Binder variants against urease accessory protein UreE

The target is UreE from Thermosynechococcus vestitus: MFTLTQLCPTPLENARQLHLSLTAEERCRRRLHCHSDEGESLYLKLPRGITLQPGDRLRDEDATVIVTVHAKPEPTLKVMASTPLDLLRAAYHLGNRHVPLEIHTDYLRLGADSVVQTMLEQRGLTVTFEVAPFCPERGAYHAH

The starting minibinder is: VNIELTPRQRRQLDRLHALLDRGEMTPGEAFYRIYRLAGDDVEFVQYGAQQVNEWARRQREANQ

Co-folded model of the target and the binder:
Amino acid sequence: MFTLTQLCPTPLENARQLHLSLTAEERCRRRLHCHSDEGESLYLKLPRGITLQPGDRLRDEDATVIVTVHAKPEPTLKVMASTPLDLLRAAYHLGNRHVPLEIHTDYLRLGADSVVQTMLEQRGLTVTFEVAPFCPERGAYHAH
Amino acid sequence: VNIELTPRQRRQLDRLHALLDRGEMTPGEAFYRIYRLAGDDVEFVQYGAQQVNEWARRQREANQ
């Protein structure tokens, strides 16, 4: 089992290279028992205030292993509206409810949630389910 | 997309369809349950999601 303690922005060509697919929630965890995509047992022991981004590299204390982080496909809702203004209003209402969102020109993405899905459909929005990588905006939700 | 479902996977989807048809499960709950049931079977997850999305589309069409 490897214990990963820090980001490693510099490539370490002599270290063992592993890959770790994590959901958006898991990428916010400071401490996590998990398995690499290759099946190796890993333990994340990260400093406070780190949220992992896809493409981030982690290393152990002894620099024997490098782990590249990926966004794991997970249950999401894709939200579309008939007008761009309705989509903007949807993003406003979801932000007011502290719902993590991906914001795109033509759609929103959020974690699958049956209550939120019902709310959006009642507002006339089109909601479809997709298993996809989820990389929400980090904006004002973390301001305070 | 056509995939070859195991008998277990067919039973799982048939059960979810029945729950959806009876109004005992929402599409969101069905999506999450498919994800939990599939483990690492990405093709099953994608197929199941397509089935639930198609069910939801038919409901919208029936409601005008």
């Amino acid at each position: 089992m490897f214990t990963l303690t820090q980001l490693c922005p510099t490539p370490l060509e002599n270290a063992r290279q592993l890959h770790l697919s994590l959901t958006a929630e898991e990428r916010c965890r400071r401490r996590l028992h998990c398995h690499s995509d290759e099946g190796e047992s890993l333990y994340l022991k990260l400093p406070r205030g780190i949220t992992l981004q896809p493409g981030d590299r982690l290393r152990d204390e002894d620099a024997t292993v490098i782990v590249t982080v990926h966004a794991k496909p997970e249950p999401t809702l894709k939200v579309m509206a008939s007008t761009p203004l309705d989509l903007l209003r949807a993003a406003y209402h979801l932000g007011n409810r502290h719902v993590p969102l991906e914001i795109h020109t033509d759609y929103l993405r959020l974690g699958a949630d049956s209550v939120v899905q019902t709310m959006l459909e009642q507002r006339g929005l089109t909601v479809t389910f997709e298993v996809a990588p989820f990389c929400p905006e980090r904006g004002a939700y973390h301001a305070h | 997309v056509n995939i070859e479902l195991t008998p277990r996977q067919r039973r799982q989807l048939d059960r979810l369809h029945a729950l959806l048809d009876r109004g005992e499960m929402t599409p969101g709950e069905a999506f999450y349950r498919i994800y939990r049931l599939a483990g690492d079977d990405v093709e099953f997850v994608q197929y199941g999601a397509q089935q639930v999305n198609e069910w939801a589309r038919r409901q919208r069409e029936a409601n005008q």

Every structure and binding outcome here is a prediction drawn from a computed model, not a measurement.

1. The starting binder has no reliably modelled position on the target, and so no contacts to describe. Do p.Pro27Ala in its second helix and p.Val45Ala and p.Gln46Arg in its third make it bind more tightly or more loosely? Far more tightly, by prediction, and this becomes the current lead. Ala27 rests on target Phe129, Ala45 meets target Val131, and Arg46 hydrogen-bonds to that valine's backbone. A smaller residue at 45 may let the helix approach, though no edit is tested alone.

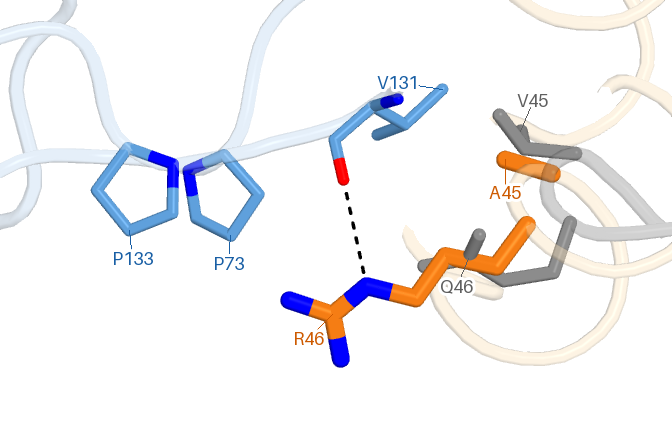
Edits p.Gln46Arg and p.Val45Ala, with old side chains in gray, new ones in orange and target Pro73, Val131 and Pro133 in blue. Throughout, dashed lines are the polar contacts of just the one model drawn; only those that persist from model to model count as bonds in the text.

2. Binder Tyr35 lies against target Glu74, Pro75 and Val131. Does p.Tyr35Met reduce the hold? No, the predicted hold is about the same, and the current lead stays. Methionine keeps Pro75 and Val131 but loses Glu74. Binder Ala27 and Phe31 also lose contacts, while binder Tyr32 reaches target Asp113 and Ser114, which may compensate.

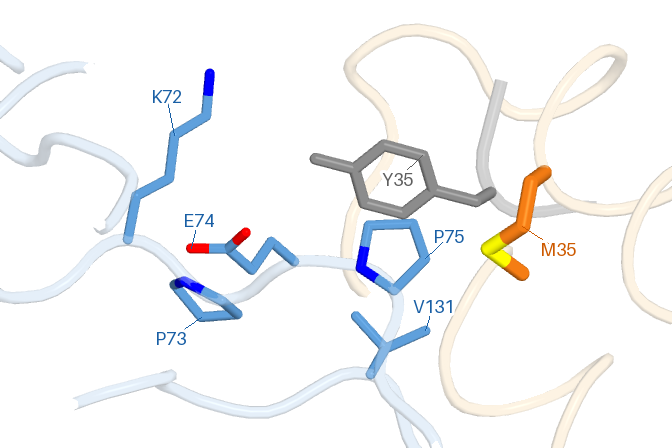
Edit p.Tyr35Met beside target Glu74, Pro75 and Val131.

3. Binder Ala27 and Val52 touch target Phe129, and Arg46 bonds to the backbone of target Val131. Is it true that p.Ala27Pro, p.Arg46Gln and p.Val52Phe would impair recognition? Not true; predicted recognition improves slightly, and all three are carried forward. Pro27 and Gln46 keep their predecessors' contacts. Phe52 only grazes Phe129, which binder Ala49 now meets, and binder Ala45 leaves Val131. These contacts do not clearly explain the gain, but with positions 27 and 46 restored, p.Val45Ala looks the likeliest source of the first trial's improvement.

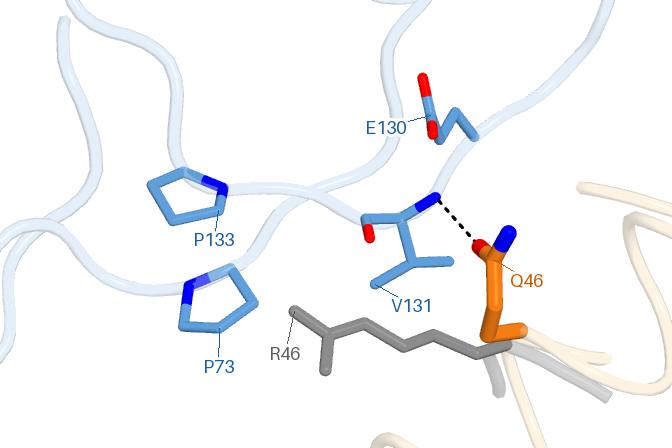
Edit p.Arg46Gln near target Glu130, Val131 and Pro133.

4. Binder Phe31 nestles among target Pro75, Phe129, Glu130 and Val131, with binder Pro27 on Phe129 and Gln46 bonded to Val131. Is binding tighter or looser with p.Pro27Leu, p.Phe31Arg and p.Gln46Met? Far looser, the model predicts, so the current lead stands. No dependable binding arrangement remains. Putting a charge into a largely nonpolar patch at position 31 is a plausible cause, although the other edits may contribute.

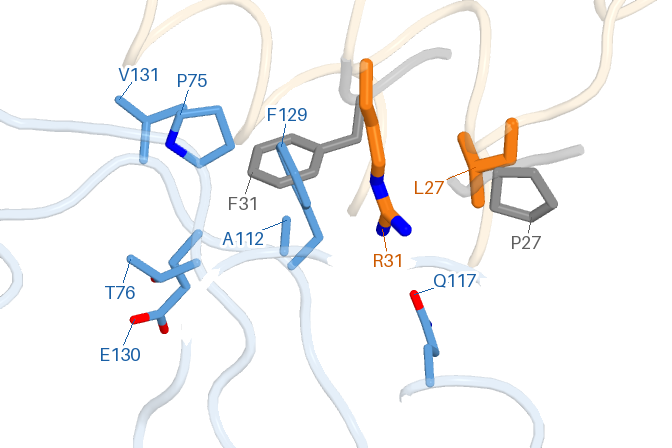
Edits p.Phe31Arg and p.Pro27Leu with target Pro75, Phe129 and Val131.

5. Binder Gln46 hydrogen-bonds to the backbone of target Val131. Does p.Gln46Arg alone weaken the grip? No, the computed grip hardly changes, and the edit is not kept. Arginine makes the same bond, and binder Ala45 regains Val131. Either long polar residue apparently serves here.

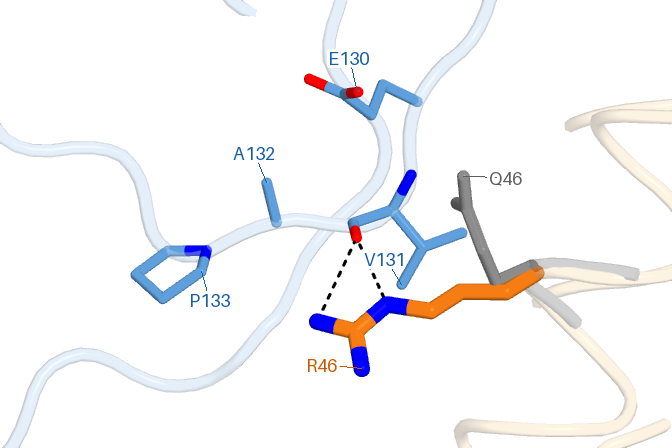
Edit p.Gln46Arg alongside target Glu130, Val131, Ala132 and Pro133.

6. Binder Tyr32, in the second helix, has no lasting contact with the target. Would p.Tyr32Leu impair recognition? No, predicted recognition improves greatly, and this variant becomes the current lead. Leu32 settles against target Pro75. The credit belongs to this single edit, probably because leucine fits against the nonpolar proline ring in a way the longer, flatter tyrosine does not.

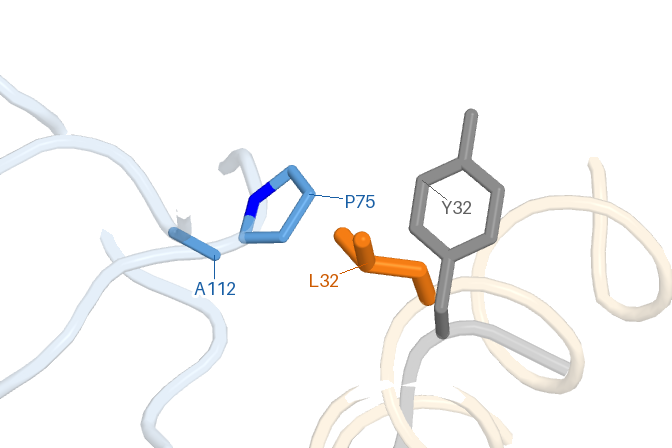
Edit p.Tyr32Leu with target Pro75 and Ala112.

7. Binder Gly28 just brushes target Gln117 and Phe129. Binder Tyr35 covers target Glu74, Pro75 and Val131 and bonds to the Pro73 backbone, while binder Asn53 touches target Thr128 and Phe129 and bonds to the latter's backbone. Do p.Gly28Leu, p.Tyr35Trp and p.Asn53Tyr tighten or loosen binding? They are predicted to loosen it greatly and are dropped. Leu28 reaches target Ser114 and Phe129, and Trp35 covers the same patch as tyrosine, but Tyr53 keeps only Thr128. Both backbone bonds vanish, along with contacts from binder Phe31, Gln46 and Phe52. Larger rings seem a poor exchange for well-placed hydrogen bonds.

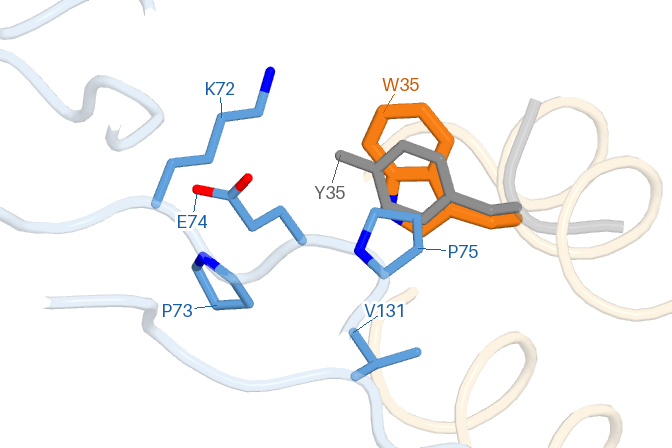
Edit p.Tyr35Trp beside target Pro73, Glu74, Pro75 and Val131.

8. Binder Pro27 touches target Phe129, Phe31 spans target Pro75, Ala112 and Phe129 through Val131, and Tyr35 bonds to target Pro73. Do p.Pro27Gln, p.Phe31His and p.Tyr35Leu reduce the hold? Yes, the modelled hold falls sharply, and the current lead remains. The binder can no longer be placed with confidence. Its second helix probably loses too much nonpolar surface, as well as the tyrosine hydroxyl, but the effects cannot be separated.

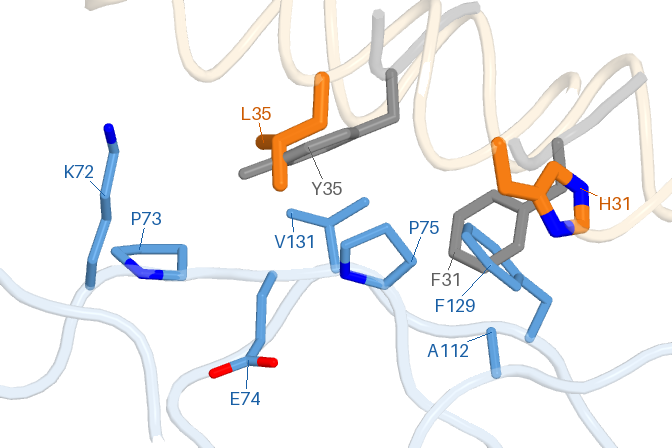
Edits p.Tyr35Leu and p.Phe31His with target Pro73, Pro75, Phe129 and Val131.

9. Binder Gly28 skims target Gln117 and Phe129, Phe31 fills its broad patch, and Gln46 bonds to target Val131. Suppose someone claims that p.Gly28Leu, p.Phe31Leu and p.Gln46Arg would impair recognition; is that true? Not true; it is expected to stay about level, so the current lead is unchanged. Leu28 meets target Asp113, Ser114 and Phe129, Leu31 retains only target Pro75 and Phe129, and Arg46 keeps the bond. A gain at 28 may be cancelling a loss at 31.

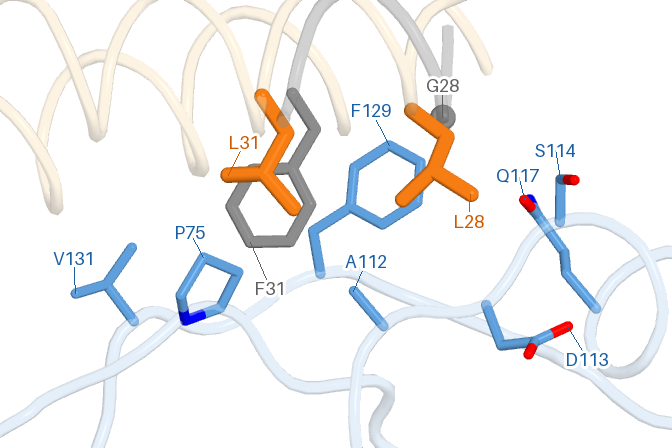
Edits p.Phe31Leu and p.Gly28Leu among target Pro75, Asp113, Ser114 and Phe129.

10. Binder Phe31 and Tyr35 share target Pro75 and Val131, and binder Asn53 bonds to the backbone of target Phe129. Which way does binding move with p.Phe31Val, p.Tyr35Val and p.Asn53Trp? It is predicted to be far looser, and the edits are set aside. Val31 keeps only Pro75 and Val35 only Val131. The binder shifts, with Trp53 lying against target Leu77, Ala112 through Ser114 and Phe129, and bonding to target Gln117. These new contacts apparently cannot replace what the aromatic rings and asparagine supply.

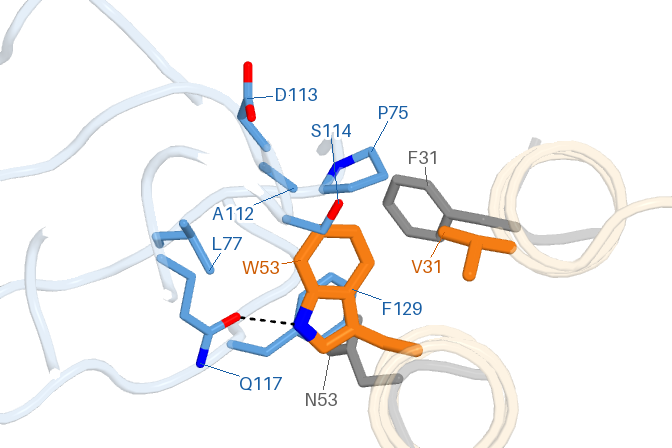
Edits p.Asn53Trp and p.Phe31Val, with the old binder laid onto the new pose, near target Pro75, Leu77, Gln117 and Phe129.

11. Binder Gly28 scarcely reaches the target, Gln46 bonds to target Val131, and Ala56, in the third helix, makes no consistent contact. Do p.Gly28Leu, p.Gln46Arg and p.Ala56Arg reduce the hold? No, the predicted hold becomes firmer, and all three enter the current lead. Leu28 lies against target Asp113, Ser114 and Phe129, and Arg46 preserves the backbone bond. Arg56 forms a salt bridge with target Glu121, bonds to the backbone of target Val127 and touches Phe129. Binder Phe31 loses target Ala112. The added contacts at either 28 or 56 could explain the gain.

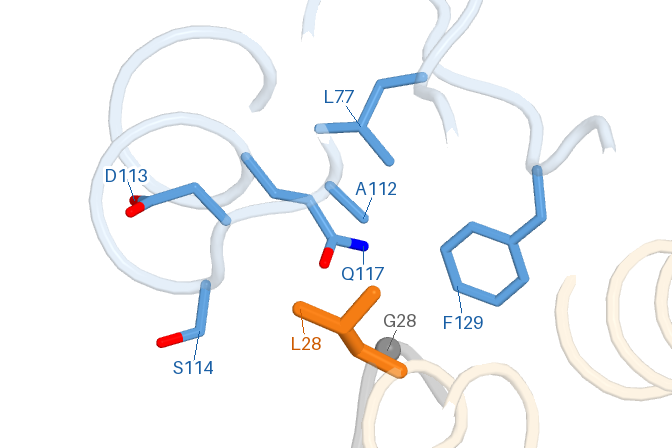
Edit p.Gly28Leu facing target Asp113, Ser114, Gln117 and Phe129.

12. Binder Tyr35 still bonds to the backbone of target Pro73 and covers target Glu74, Pro75 and Val131. Is it true that p.Tyr35Ile would impair recognition? True, and severely in the prediction, so tyrosine stays. Isoleucine keeps only Pro75 and Val131, and binder Val42 loses Pro73. Methionine keeps the same partners without penalty in trial 2, but there tyrosine has no Pro73 bond to lose. That bond, or isoleucine's shorter, branched shape, may account for the difference.

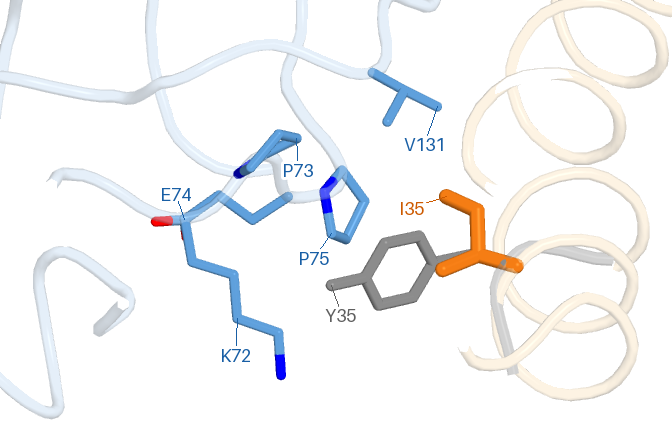
Edit p.Tyr35Ile beside target Pro73, Glu74, Pro75 and Val131.

13. Binder Asp14 and Asp21, in the first helix, have no stable target partners, while Val42 touches target Pro73. Do p.Asp14Glu, p.Asp21Glu and p.Val42Ile give tighter or looser binding? Neither; predicted binding is about equal, and none is kept. The glutamates stay out of contact and Ile42 still meets Pro73, so these conservative edits seem to offer the target nothing new.

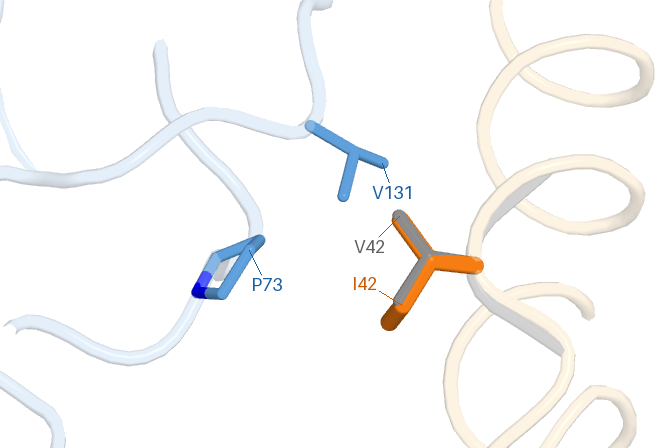
Edit p.Val42Ile with target Pro73 and Val131.

14. Binder Val42 touches target Pro73, Arg46 bonds to target Val131, and Arg56 engages target Glu121, Val127 and Phe129. Do p.Val42Ile, p.Arg46Gln and p.Arg56Ala weaken the hold? No, the computed hold is essentially unaffected, and the current lead stays. Ile42 adds Val131 and Gln46 keeps the bond, while Ala56 loses all of arginine's contacts and binder Leu28 slips off target Asp113. The salt bridge thus looks dispensable, which points to Leu28 as the likelier source of the gain in trial 11.

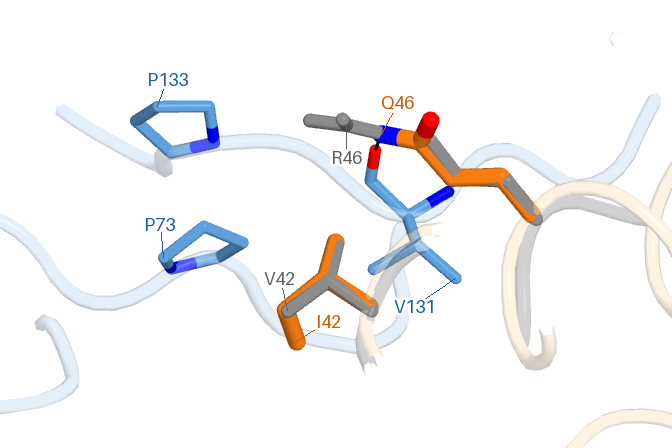
Edits p.Arg46Gln and p.Val42Ile near target Pro73, Val131 and Pro133.

15. Binder Pro27 rests on target Phe129, Ala45 on target Val131, and Asn53 on target Thr128 and Phe129. Would p.Pro27Ala, p.Ala45Leu and p.Asn53Gln impair recognition? Yes, predicted recognition suffers greatly, and the edits are discarded. Ala27 and Gln53 keep the old contacts, backbone bond included, but Leu45 hardly reaches Val131. Binder Tyr35 loses target Glu74 and its bond to target Pro73, although new contacts appear, including a salt bridge from binder Asp40 to target Lys72. Extra bulk at 45 or length at 53 may nudge the helices out of place.

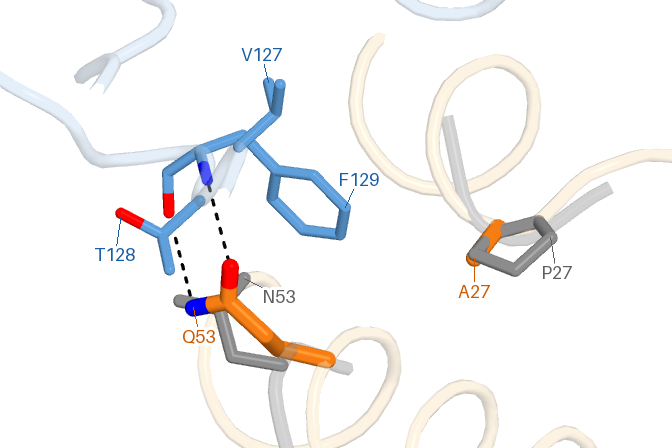
Edits p.Asn53Gln and p.Pro27Ala with target Val127, Thr128 and Phe129.

16. Binder Arg46 leans on target Val131 and bonds to its backbone. Does the p.Arg46Gln variant bind more tightly or more loosely? Neither; it is expected to bind about as well, and arginine stays. Glutamine gives up the packing but retains the bond, suggesting again that the charge matters little.

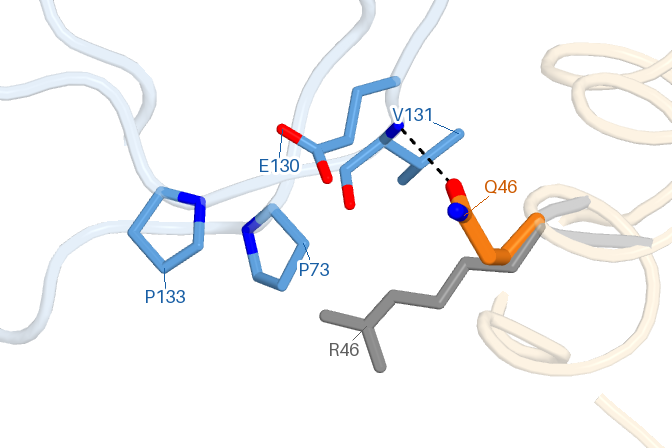
Edit p.Arg46Gln alongside target Pro73, Glu130, Val131 and Pro133.

17. Binder Asp21 has no regular partner, Pro27 touches target Phe129, and Phe31 spans target Pro75 and Phe129 through Val131. Do p.Asp21Glu, p.Pro27Ala and p.Phe31Leu reduce the hold? Yes, the predicted hold is reduced, and the current lead stands. Glu21 stays out of contact and Ala27 keeps Phe129, but Leu31 loses target Glu130 and Val131. Binder Tyr35, Ala49 and Asn53 also shed contacts, while Leu28 gains target Gln117. Losing the ring is the likeliest cause, a cost that the arrival of Leu28 may mask in trial 9.

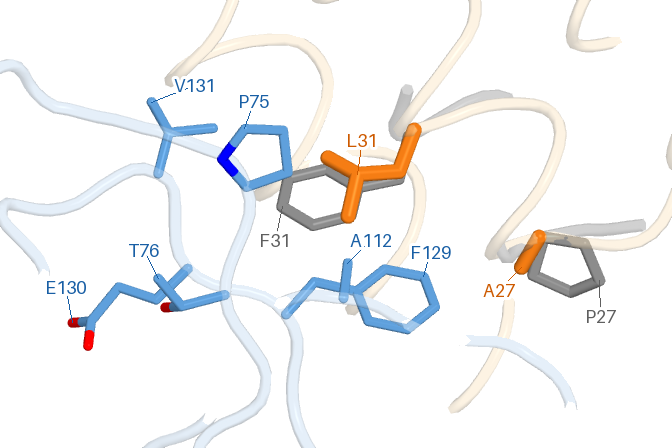
Edits p.Phe31Leu and p.Pro27Ala among target Pro75, Phe129, Glu130 and Val131.

The best design overall comes from trial 11 and is predicted to bind far better than the start, with a confidently modelled interface. It carries p.Gly28Leu, p.Tyr32Leu, p.Val45Ala, p.Gln46Arg, p.Val52Phe and p.Ala56Arg, and its sequence is: VNIELTPRQRRQLDRLHALLDRGEMTPLEAFLRIYRLAGDDVEFARYGAQQFNEWRRRQREANQ

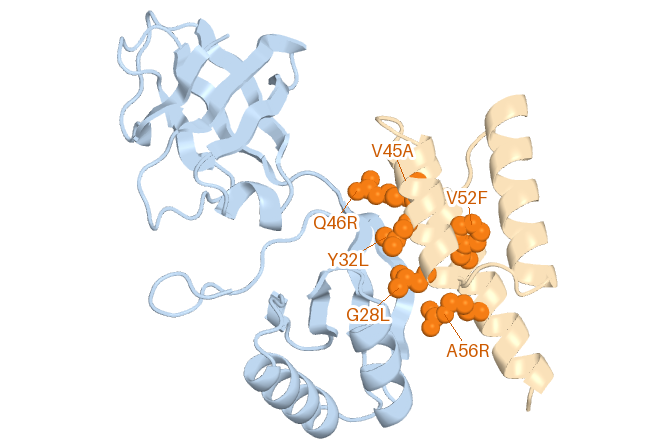
The whole final complex, with the target in pale blue, the binder in pale orange and side chains that differ from the start as orange spheres.

What, then, does this target want? The predictions favor nonpolar cover for its Pro75, Phe129 and Val131, together with hydrogen bonds to its backbone. On the binder's second helix, that means phenylalanine at 31, leucine at 32 and probably at 28, and a tyrosine at 35 that reaches the backbone of target Pro73. Proline or alanine can serve at 27.

On the binder's third helix, they favor small alanines at 45 and 49, arginine or glutamine at 46 to bond with target Val131, and asparagine at 53 to bond with target Phe129. Valine or isoleucine suits 42, the benefit of Phe52 is uncertain, and the salt bridge from 56 appears optional. They disfavor isoleucine at 35 and, on the evidence of combined edits only, smaller or polar residues at 31 and larger ones at 45 or 53.